The target is an RNA-binding protein.

Target sequence: MADAFADQSTTAPAGAATRARDTDDPARLDQLLALPKAHLVVDGYNVTKRGFGEMSLEQQRKRLITGLGGIAAQTGDEVTVVFDGAERMHGLPPTPRGVRVLFSRKGETADELIRRLVRAEPAGRPVVVVSSDREVADGVRRHGAYPLGADSLLRRLARS

Starting binder sequence: MSKDEEARDILLILLEQLYDMGMSLEEIREAGKDQGIQYKDRLDFEEVFEEFLRIIREEEEAQ

Folding the sequences together gives this model.
């Protein structure tokens, strides 16, 4: 039997179809963000510590927010990024058009705020939640959101 | 908690963080309307803004 390489050989479609549901695949992210009225919700530090963990927290926020501004401009989608609120406000760069930056309140985690954002959405609205935290992913899936891993976004941002 | 109650509190979180950033109340009203536009059909923005004002007044009085 031809293996995945032989089947998708030099024509990538077969190999790509084999991995179409990979939650770290930036193509899956692009597919979901093309849905009408999609809302992208990003678990801020979960993503930045994975991709930019050597930077200060302030630089991590700036790097991610800037990249999300590009996604908002390219897709026209609503974009929200959530950070834990332990150290908020000082040094935060101006928020790009189309990006909402939220910090959780004292006593509430970013995970809890993300779940609240998903619960607040009208039924049927596509909500894409980027986090590699399994509890976050499982929770938002139960509310009908589309969970994707942090690498889906990090890889997407690297191509920009 | 209902979807509208969640949306209301999320909008309050946004307004409160803008206040903590040092924005004027006028700037917060404008930014809040813009960033809260997706809730326009579900929430009365002015009613939420008045609740925000009550919250910050109570905090000022309690020190």
């Amino acid at each position: 039997m031809a293996d995945a390489f032989a089947d998708q050989s030099t024509t990538a479609p077969a190999g790509a179809a084999t991995r179409a549901r990979d939650t770290d695949d930036p193509a899956r992210l692009d597919q979901l963000l093309a849905l009408p009225k999609a809302h992208l919700v990003v678990d801020g530090y979960n993503v930045t510590k994975r991709g930019f963990g050597e930077m200060s927290l302030e630089q991590q926020r700036k790097r991610l927010i800037t990249g999300l501004g590009g996604i908002a401009a390219q897709t026209g989608d609503e974009v929200t990024v959530v950070f834990d609120g332990a150290e908020r406000m000082h040094g935060l760069p101006p928020t790009p058009r189309g990006v909402r930056v939220l910090f959780s309140r004292k006593g509430e985690t970013a995970d809890e705020l993300i779940r609240r954002l998903v619960r607040a959405e009208p039924a049927g609205r596509p909500v894409v939640v980027v986090s590699s935290d399994r509890e976050v992913a499982d929770g938002v899936r139960r509310h009908g959101a589309y969970p994707l891993g942090a690498d889906s976004l990090l890889r997407r941002l690297a191509r920009s | 908690m209902s979807k509208d109650e969640e949306a209301r509190d999320i909008l309050l979180i946004l307004l409160e963080q803008l206040y903590d950033m040092g924005m004027s109340l006028e700037e917060i009203r404008e930014a809040g309307k813009d960033q809260g536009i997706q809730y326009k059909d579900r929430l009365d923005f002015e009613e939420v803004f008045e609740e925000f004002l009550r919250i910050i007044r109570e905090e000022e009085e309690a020190q």

Nothing here was measured, and all structures and outcomes are computed predictions.

What happens when E16Q removes a negative charge from the binder's first helix? The mutant is disfavored by the calculation. E16 forms a salt bridge with the target's R105, whereas Q16 finds no lasting partner. The two side chains are similar in size, so the missing charge is the likely cause. New contacts from binder Q38 to the target's H39, E78 and R100 do not compensate, and the starting design remains the running best.

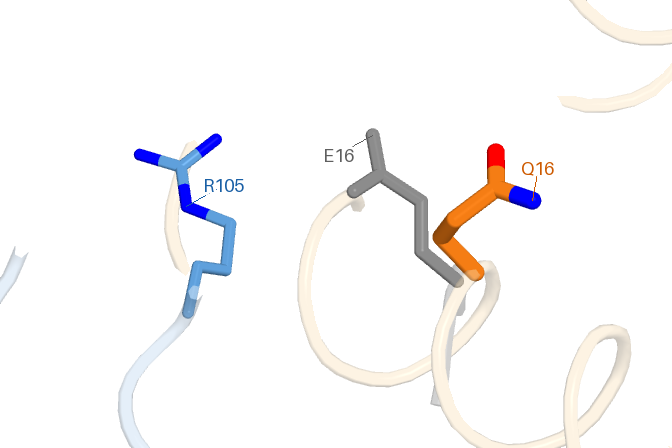
E16Q is shown beside target R105, with the old side chain gray, the new one orange and the target's residues blue. The close-ups each come from a single predicted structure, whose polar contacts are dashed; some don't hold up in repeat predictions, and the text doesn't count them.

How does D9P fare, earlier in the same helix? The modelled interaction gets far weaker, and the replacement is dropped. D9 makes salt bridges with the target's R105 and R116. Proline has no charge to offer them and tends to break helices. Either effect could matter, but the mutant cannot be placed reliably on the target, so its contacts are unknown.

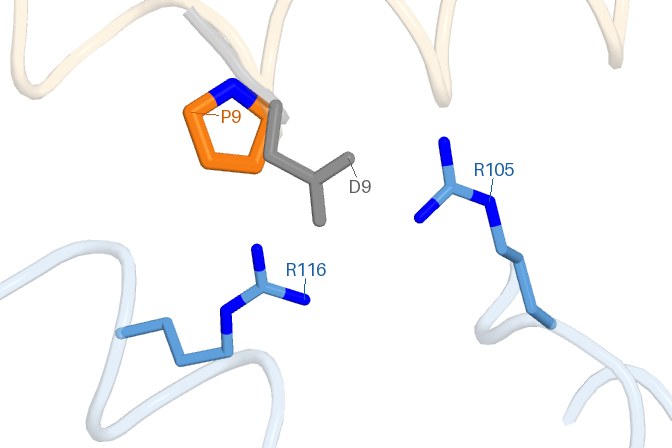
D9P is shown near target R105 and R116, with the mutant overlaid on the earlier design's position.

What comes of shortening an acidic side chain in this helix with E6D? The score is essentially unchanged, so E6 stays. Glutamate pairs with the target's R116 and R119 and touches A120. Aspartate keeps the R119 salt bridge and still lies against R116 and A120, which seems sufficient here. Elsewhere, binder Q38 gains a hydrogen bond to target R125, while binder M21 leaves target M89.

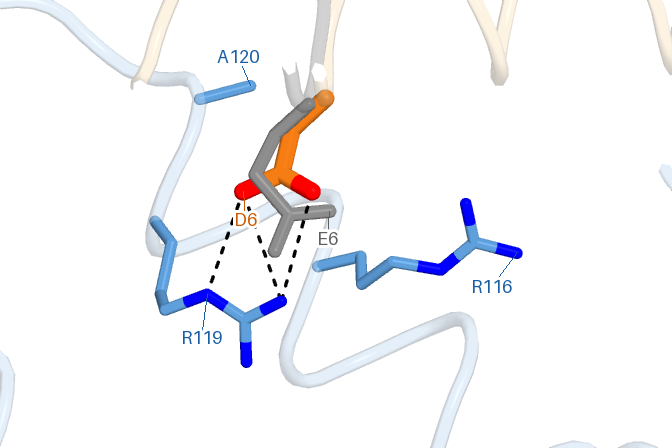
E6D is shown with target R116, R119 and A120.

What does Q38F do in the binder's loop? It is favored by the calculation and becomes the running best. Q38 rests against the target's E78 and hydrogen-bonds to R100. Phenylalanine gives up that bond and lies against both residues. Charged side chains have nonpolar stems, and these plausibly make a good surface for an aromatic ring.

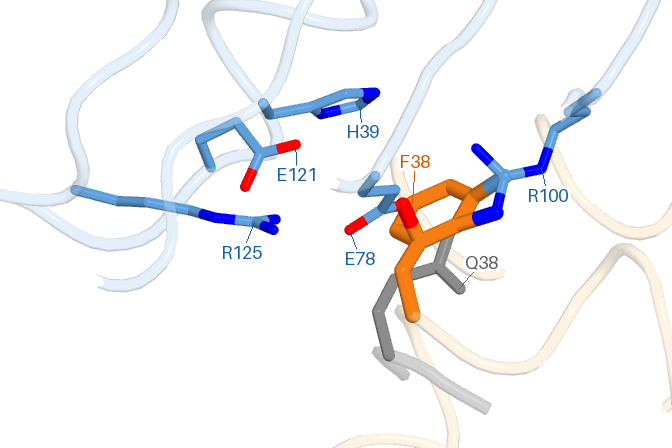
Q38F is shown among target H39, E78, R100, E121 and R125.

Does it matter if M21L exchanges one hydrophobic residue for another in the first helix? It is expected to hurt, and M21 is retained. In the running best, methionine touches the target's L92, while leucine meets M89 instead. The hydrogen bond from the backbone of binder Q35 to target R100 also disappears. The longer, more flexible methionine may fit this target loop better.

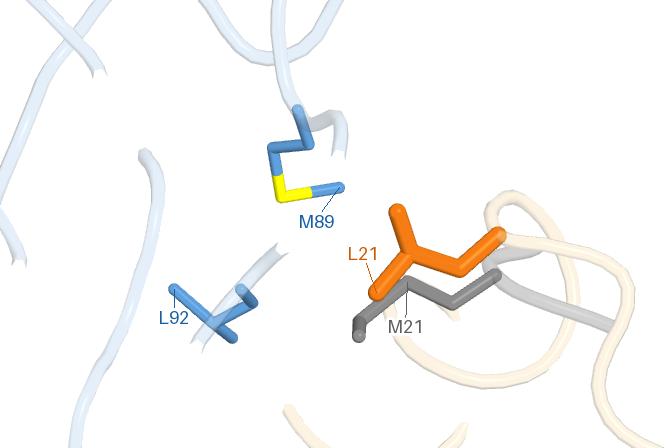
M21L is shown with target M89 and L92.

What follows when Y39F takes a hydroxyl group off the binder's loop? The modelled interaction gets stronger, and Y39F joins Q38F in the running best. Y39 only grazes the target's L117, but F39 settles against R100, perhaps because the ring no longer has a polar tip to accommodate. Its neighbors adjust too. Binder I37 now touches target K37 and makes a backbone hydrogen bond to target E78, and binder Q35 bonds to R100 through its side chain instead of its backbone. Farther away, binder K3 loses its bond to the backbone of target R119.

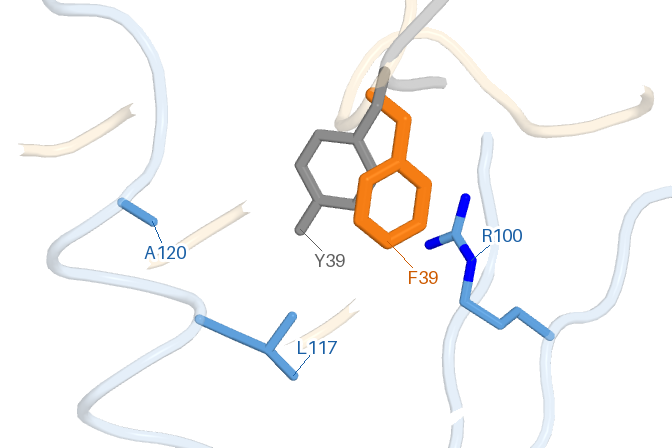
Y39F is shown with target R100, L117 and A120.

How does the helix replacement E6D fare with both phenylalanines present? This mutant is inferior by the score and is set aside. D6 keeps the salt bridges to target R116 and R119 but no longer reaches A120, and binder F38 loses contact with target H39. With the charge preserved, reduced packing is a plausible cause. A replacement that is neutral in one design can carry a cost in another.

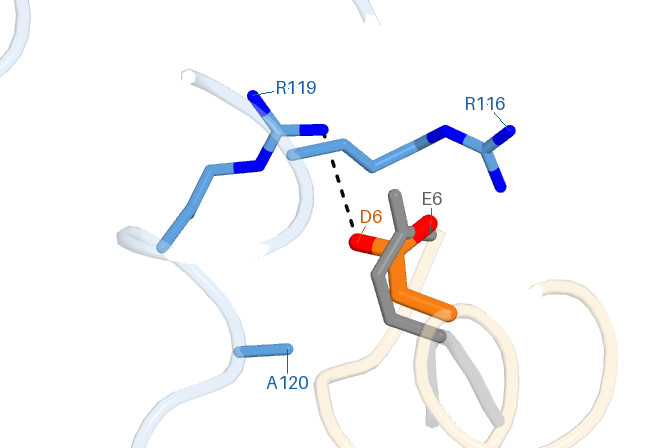
E6D is shown beside target R116, R119 and A120.

And what does D9P do to the first helix of this running best? The calculation again strongly disfavors it, so D9 stays. Proline removes the carboxylate that pairs with the target's R105 and R116, and no dependable arrangement of the complex emerges. The altered loop apparently cannot make up for the lost charge, a distorted helix, or both.

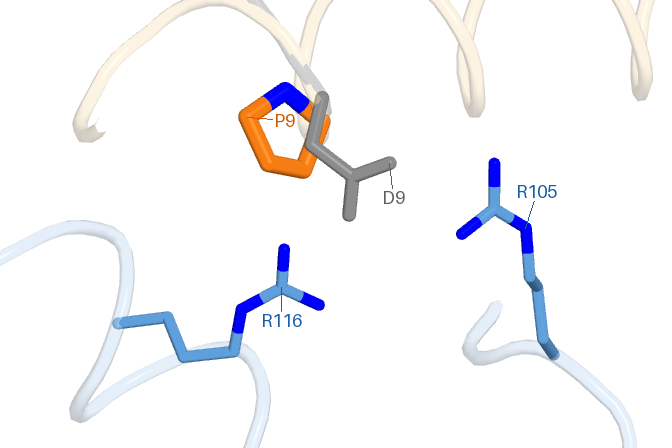
The D9P mutant is superimposed on the earlier design's position, next to target R105 and R116.

What if E6S puts a small, neutral side chain in the helix? It is expected to hurt badly and is not kept. Serine has neither the charge that E6 offers the target's R116 and R119 nor the length that E6 lays along R116 and A120. That double loss may explain why it fares worse than aspartate, although the mutant's placement is too uncertain to confirm this.

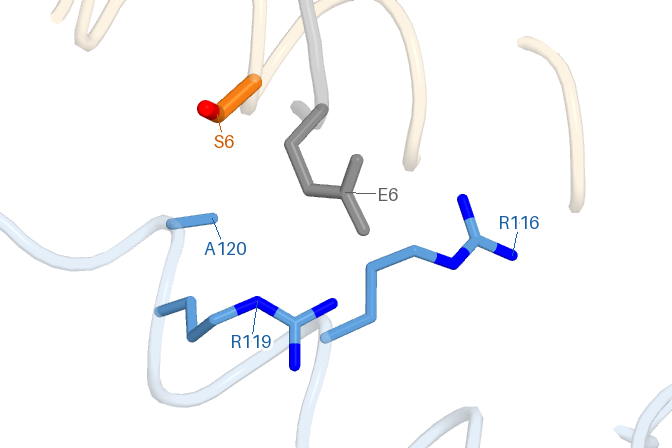
E6S is shown with target R116, R119 and A120.

How does the binder's loop respond to F39R? The modelled interaction gets much weaker, and F39 is retained. Its ring lies against the target's R100, whereas R39 makes no persistent contact, possibly because the two positive charges repel. The loss spreads along the loop: binder I37 parts from target K37 and R125, and binder F38 from target H39.

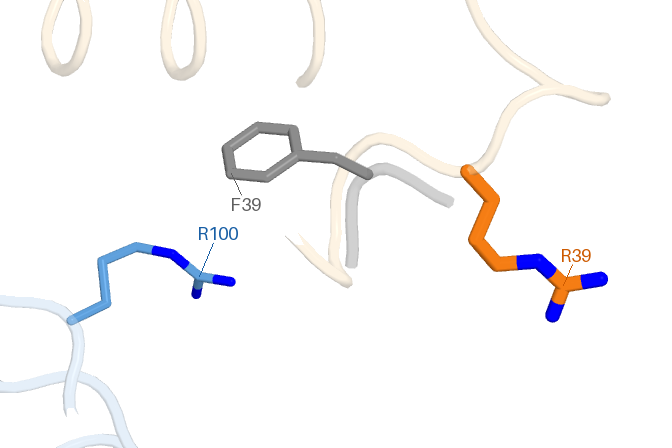
F39R is shown next to target R100.

What is the effect of K3S, near the start of the first helix? The calculation has no real preference, and the running best keeps K3. Lysine touches the target's A120 and hydrogen-bonds to the backbone of E121, while serine bonds to the backbone of A120. One bond seems able to stand in for the other, which suggests that the positive charge matters little here.

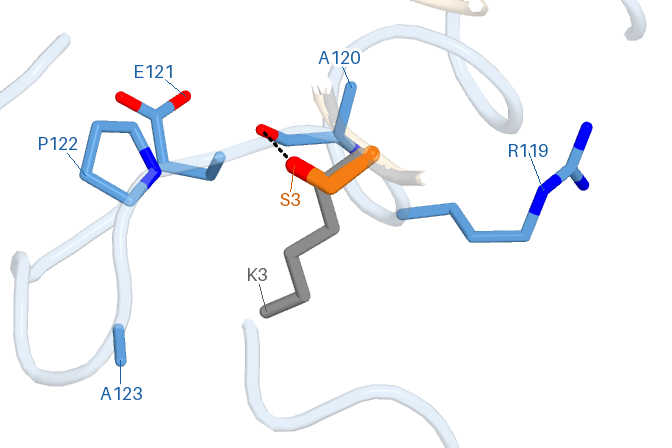
K3S is shown alongside target R119, A120, E121, P122 and A123.

Back in the loop, what does F39S do? This mutant is far inferior by the score and is discarded. Serine does not hold the contact with target R100. Binder I37 again leaves target K37 and R125, and binder F38 leaves target H39, losses that a few new contacts elsewhere do not offset. Since serine is uncharged, repulsion cannot explain both F39 mutants. Their likelier shared problem is the missing ring.

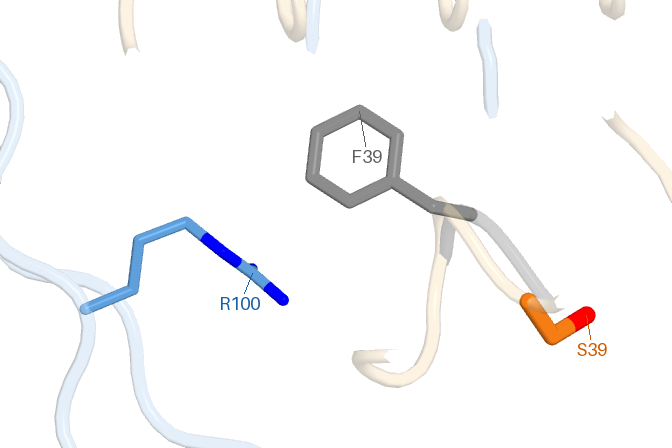
F39S is shown next to target R100.

What happens when Q35Y adds another aromatic residue to the loop? It is strongly disfavored by the calculation, so Q35 stays. Tyrosine leans on the target's R100 but does not reproduce glutamine's hydrogen bond to it. Binder I37 also loses its backbone bond to target E78 and its contacts with target K37 and R125, suggesting that the bulky ring displaces this stretch of the loop.

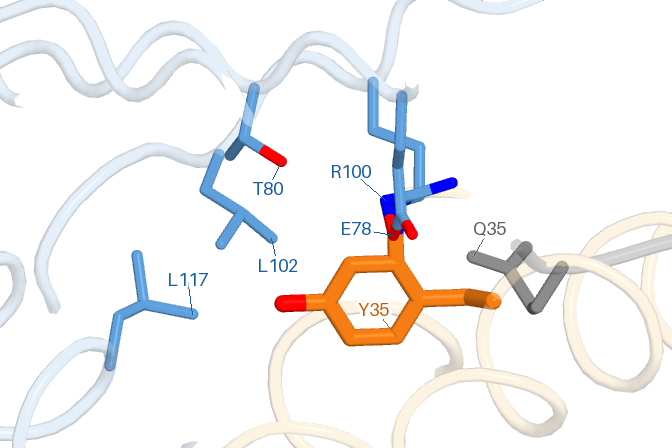
Q35Y is shown among target E78, T80, R100, L102 and L117.

How does I37P fare in the same loop? It is superior by the score and enters the running best alongside Q38F and Y39F. I37 touches the target's K37 and R125 and bonds to E78 through its backbone. Proline, which has no backbone hydrogen to donate, simply rests against E78. Binder R42 gains a contact with target P122, and binder K3 regains its bond to the backbone of target R119. Proline's rigidity may hold the loop in a shape that suits the target.

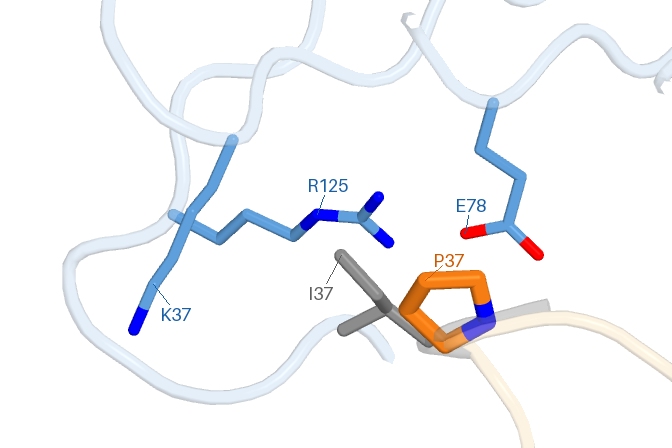
I37P is shown with target K37, E78 and R125.

What comes of enlarging a hydrophobic residue in the first helix with I10Y? The modelled interaction becomes far weaker, and I10 is kept. Isoleucine fits against R116 and L117 on a target helix, where tyrosine may be too large or too polar at its tip. This remains an inference, because the mutant has no trustworthy placement on the target.

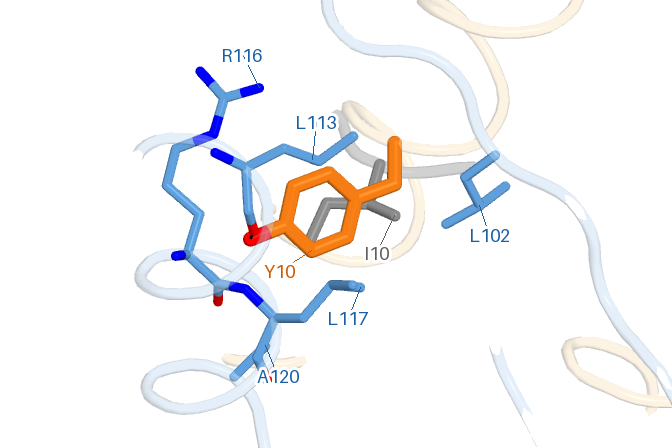
I10Y is shown among target L102, L113, R116, L117 and A120.

What does P37A do to the binder's loop? It is expected to hurt a great deal, and P37 stays. Alanine loses proline's contact with target E78 and finds no steady substitute. Binder F38 comes away from the target's L117 and A120, while binder Q35 switches to a backbone bond with target R100. These changes fit the idea that proline shapes the loop and helps position the neighboring ring.

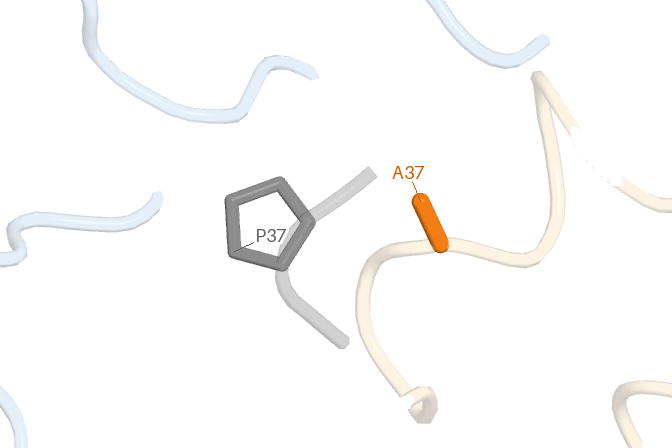
P37A is shown with the old binder overlaid on the new position and no target residue near enough to draw.

What if D20L trades an acid for a hydrophobic residue in the first helix? The score is about level, so the replacement is not carried forward. Aspartate and leucine both touch the target's M89, and the extra nonpolar surface brings no evident net gain. Binder E6 also loses its salt bridge to target R119, but the contacts do not reveal whether two effects cancel.

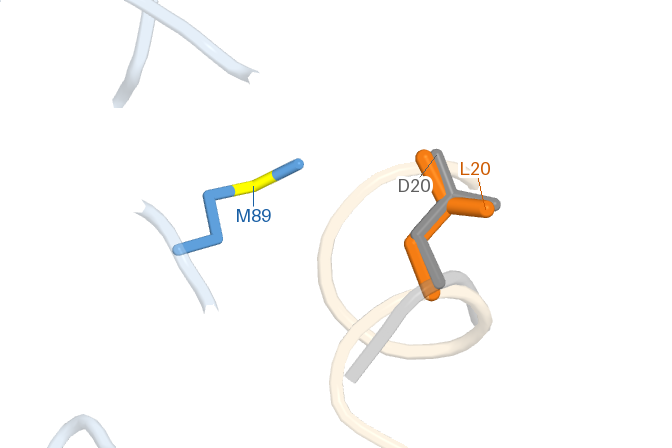
D20L is shown beside target M89.

How does the helix take an aromatic ring through E6Y? The calculation disfavors the mutant, and E6 remains. Tyrosine lies against the target's R116, R119 and A120 but cannot form glutamate's salt bridges to the arginines. Taken with the aspartate and serine mutants, this suggests that both reach and negative charge count here, and glutamate supplies the two together.

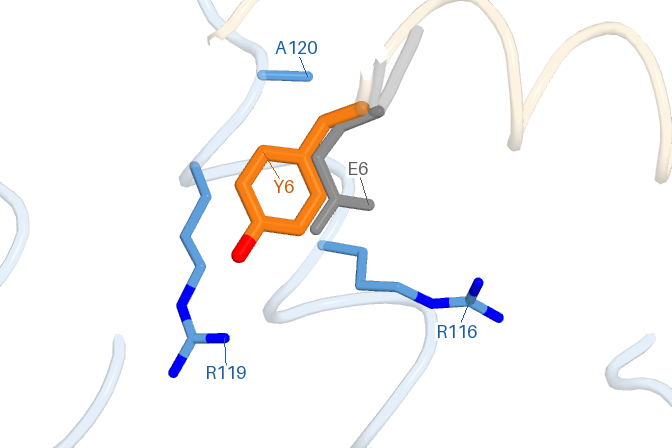
E6Y is shown with target R116, R119 and A120.

The best design overall carries I37P, Q38F and Y39F. It is far superior to the starting binder by the score, and its interface is predicted with confidence.

Final binder sequence: MSKDEEARDILLILLEQLYDMGMSLEEIREAGKDQGPFFKDRLDFEEVFEEFLRIIREEEEAQ

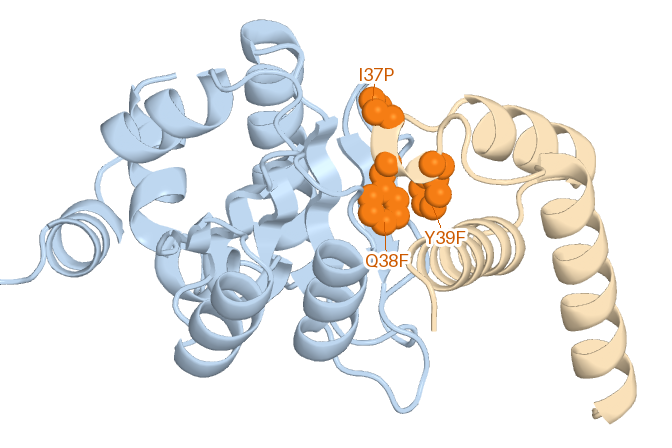
The final complex is shown with the target pale blue, the binder pale orange and the side chains changed by I37P, Q38F and Y39F as orange spheres.

For this target, the predictions favor a binder helix that presents acids to the target's arginines: E6 to R116 and R119, D9 to R105 and R116, and E16 to R105. Hydrophobic residues lie among them, with binder I10 against target R116 and L117, and binder M21 against target L92. Binder I13, L14 and Q17 also meet the target, the last by hydrogen bonds to a strand's backbone, but they are untested. Binder positions 3 and 20 each tolerate the one replacement tried.

In the binder's loop, the predictions favor a hydrogen-bonding glutamine at 35, a rigid proline at 37, and phenylalanines at 38 and 39. In the final model, F38 nestles among the target's H39, L117, A120 and E121, and F39 lies against the target's R100.

The changes to avoid in the helix, by these predictions, are removing the charge at 6 or 16, proline at 9, tyrosine at 10 and leucine at 21, while shortening E6 is neutral at best. In the loop, they are tyrosine at 35, alanine at 37 and loss of the aromatic ring at 39.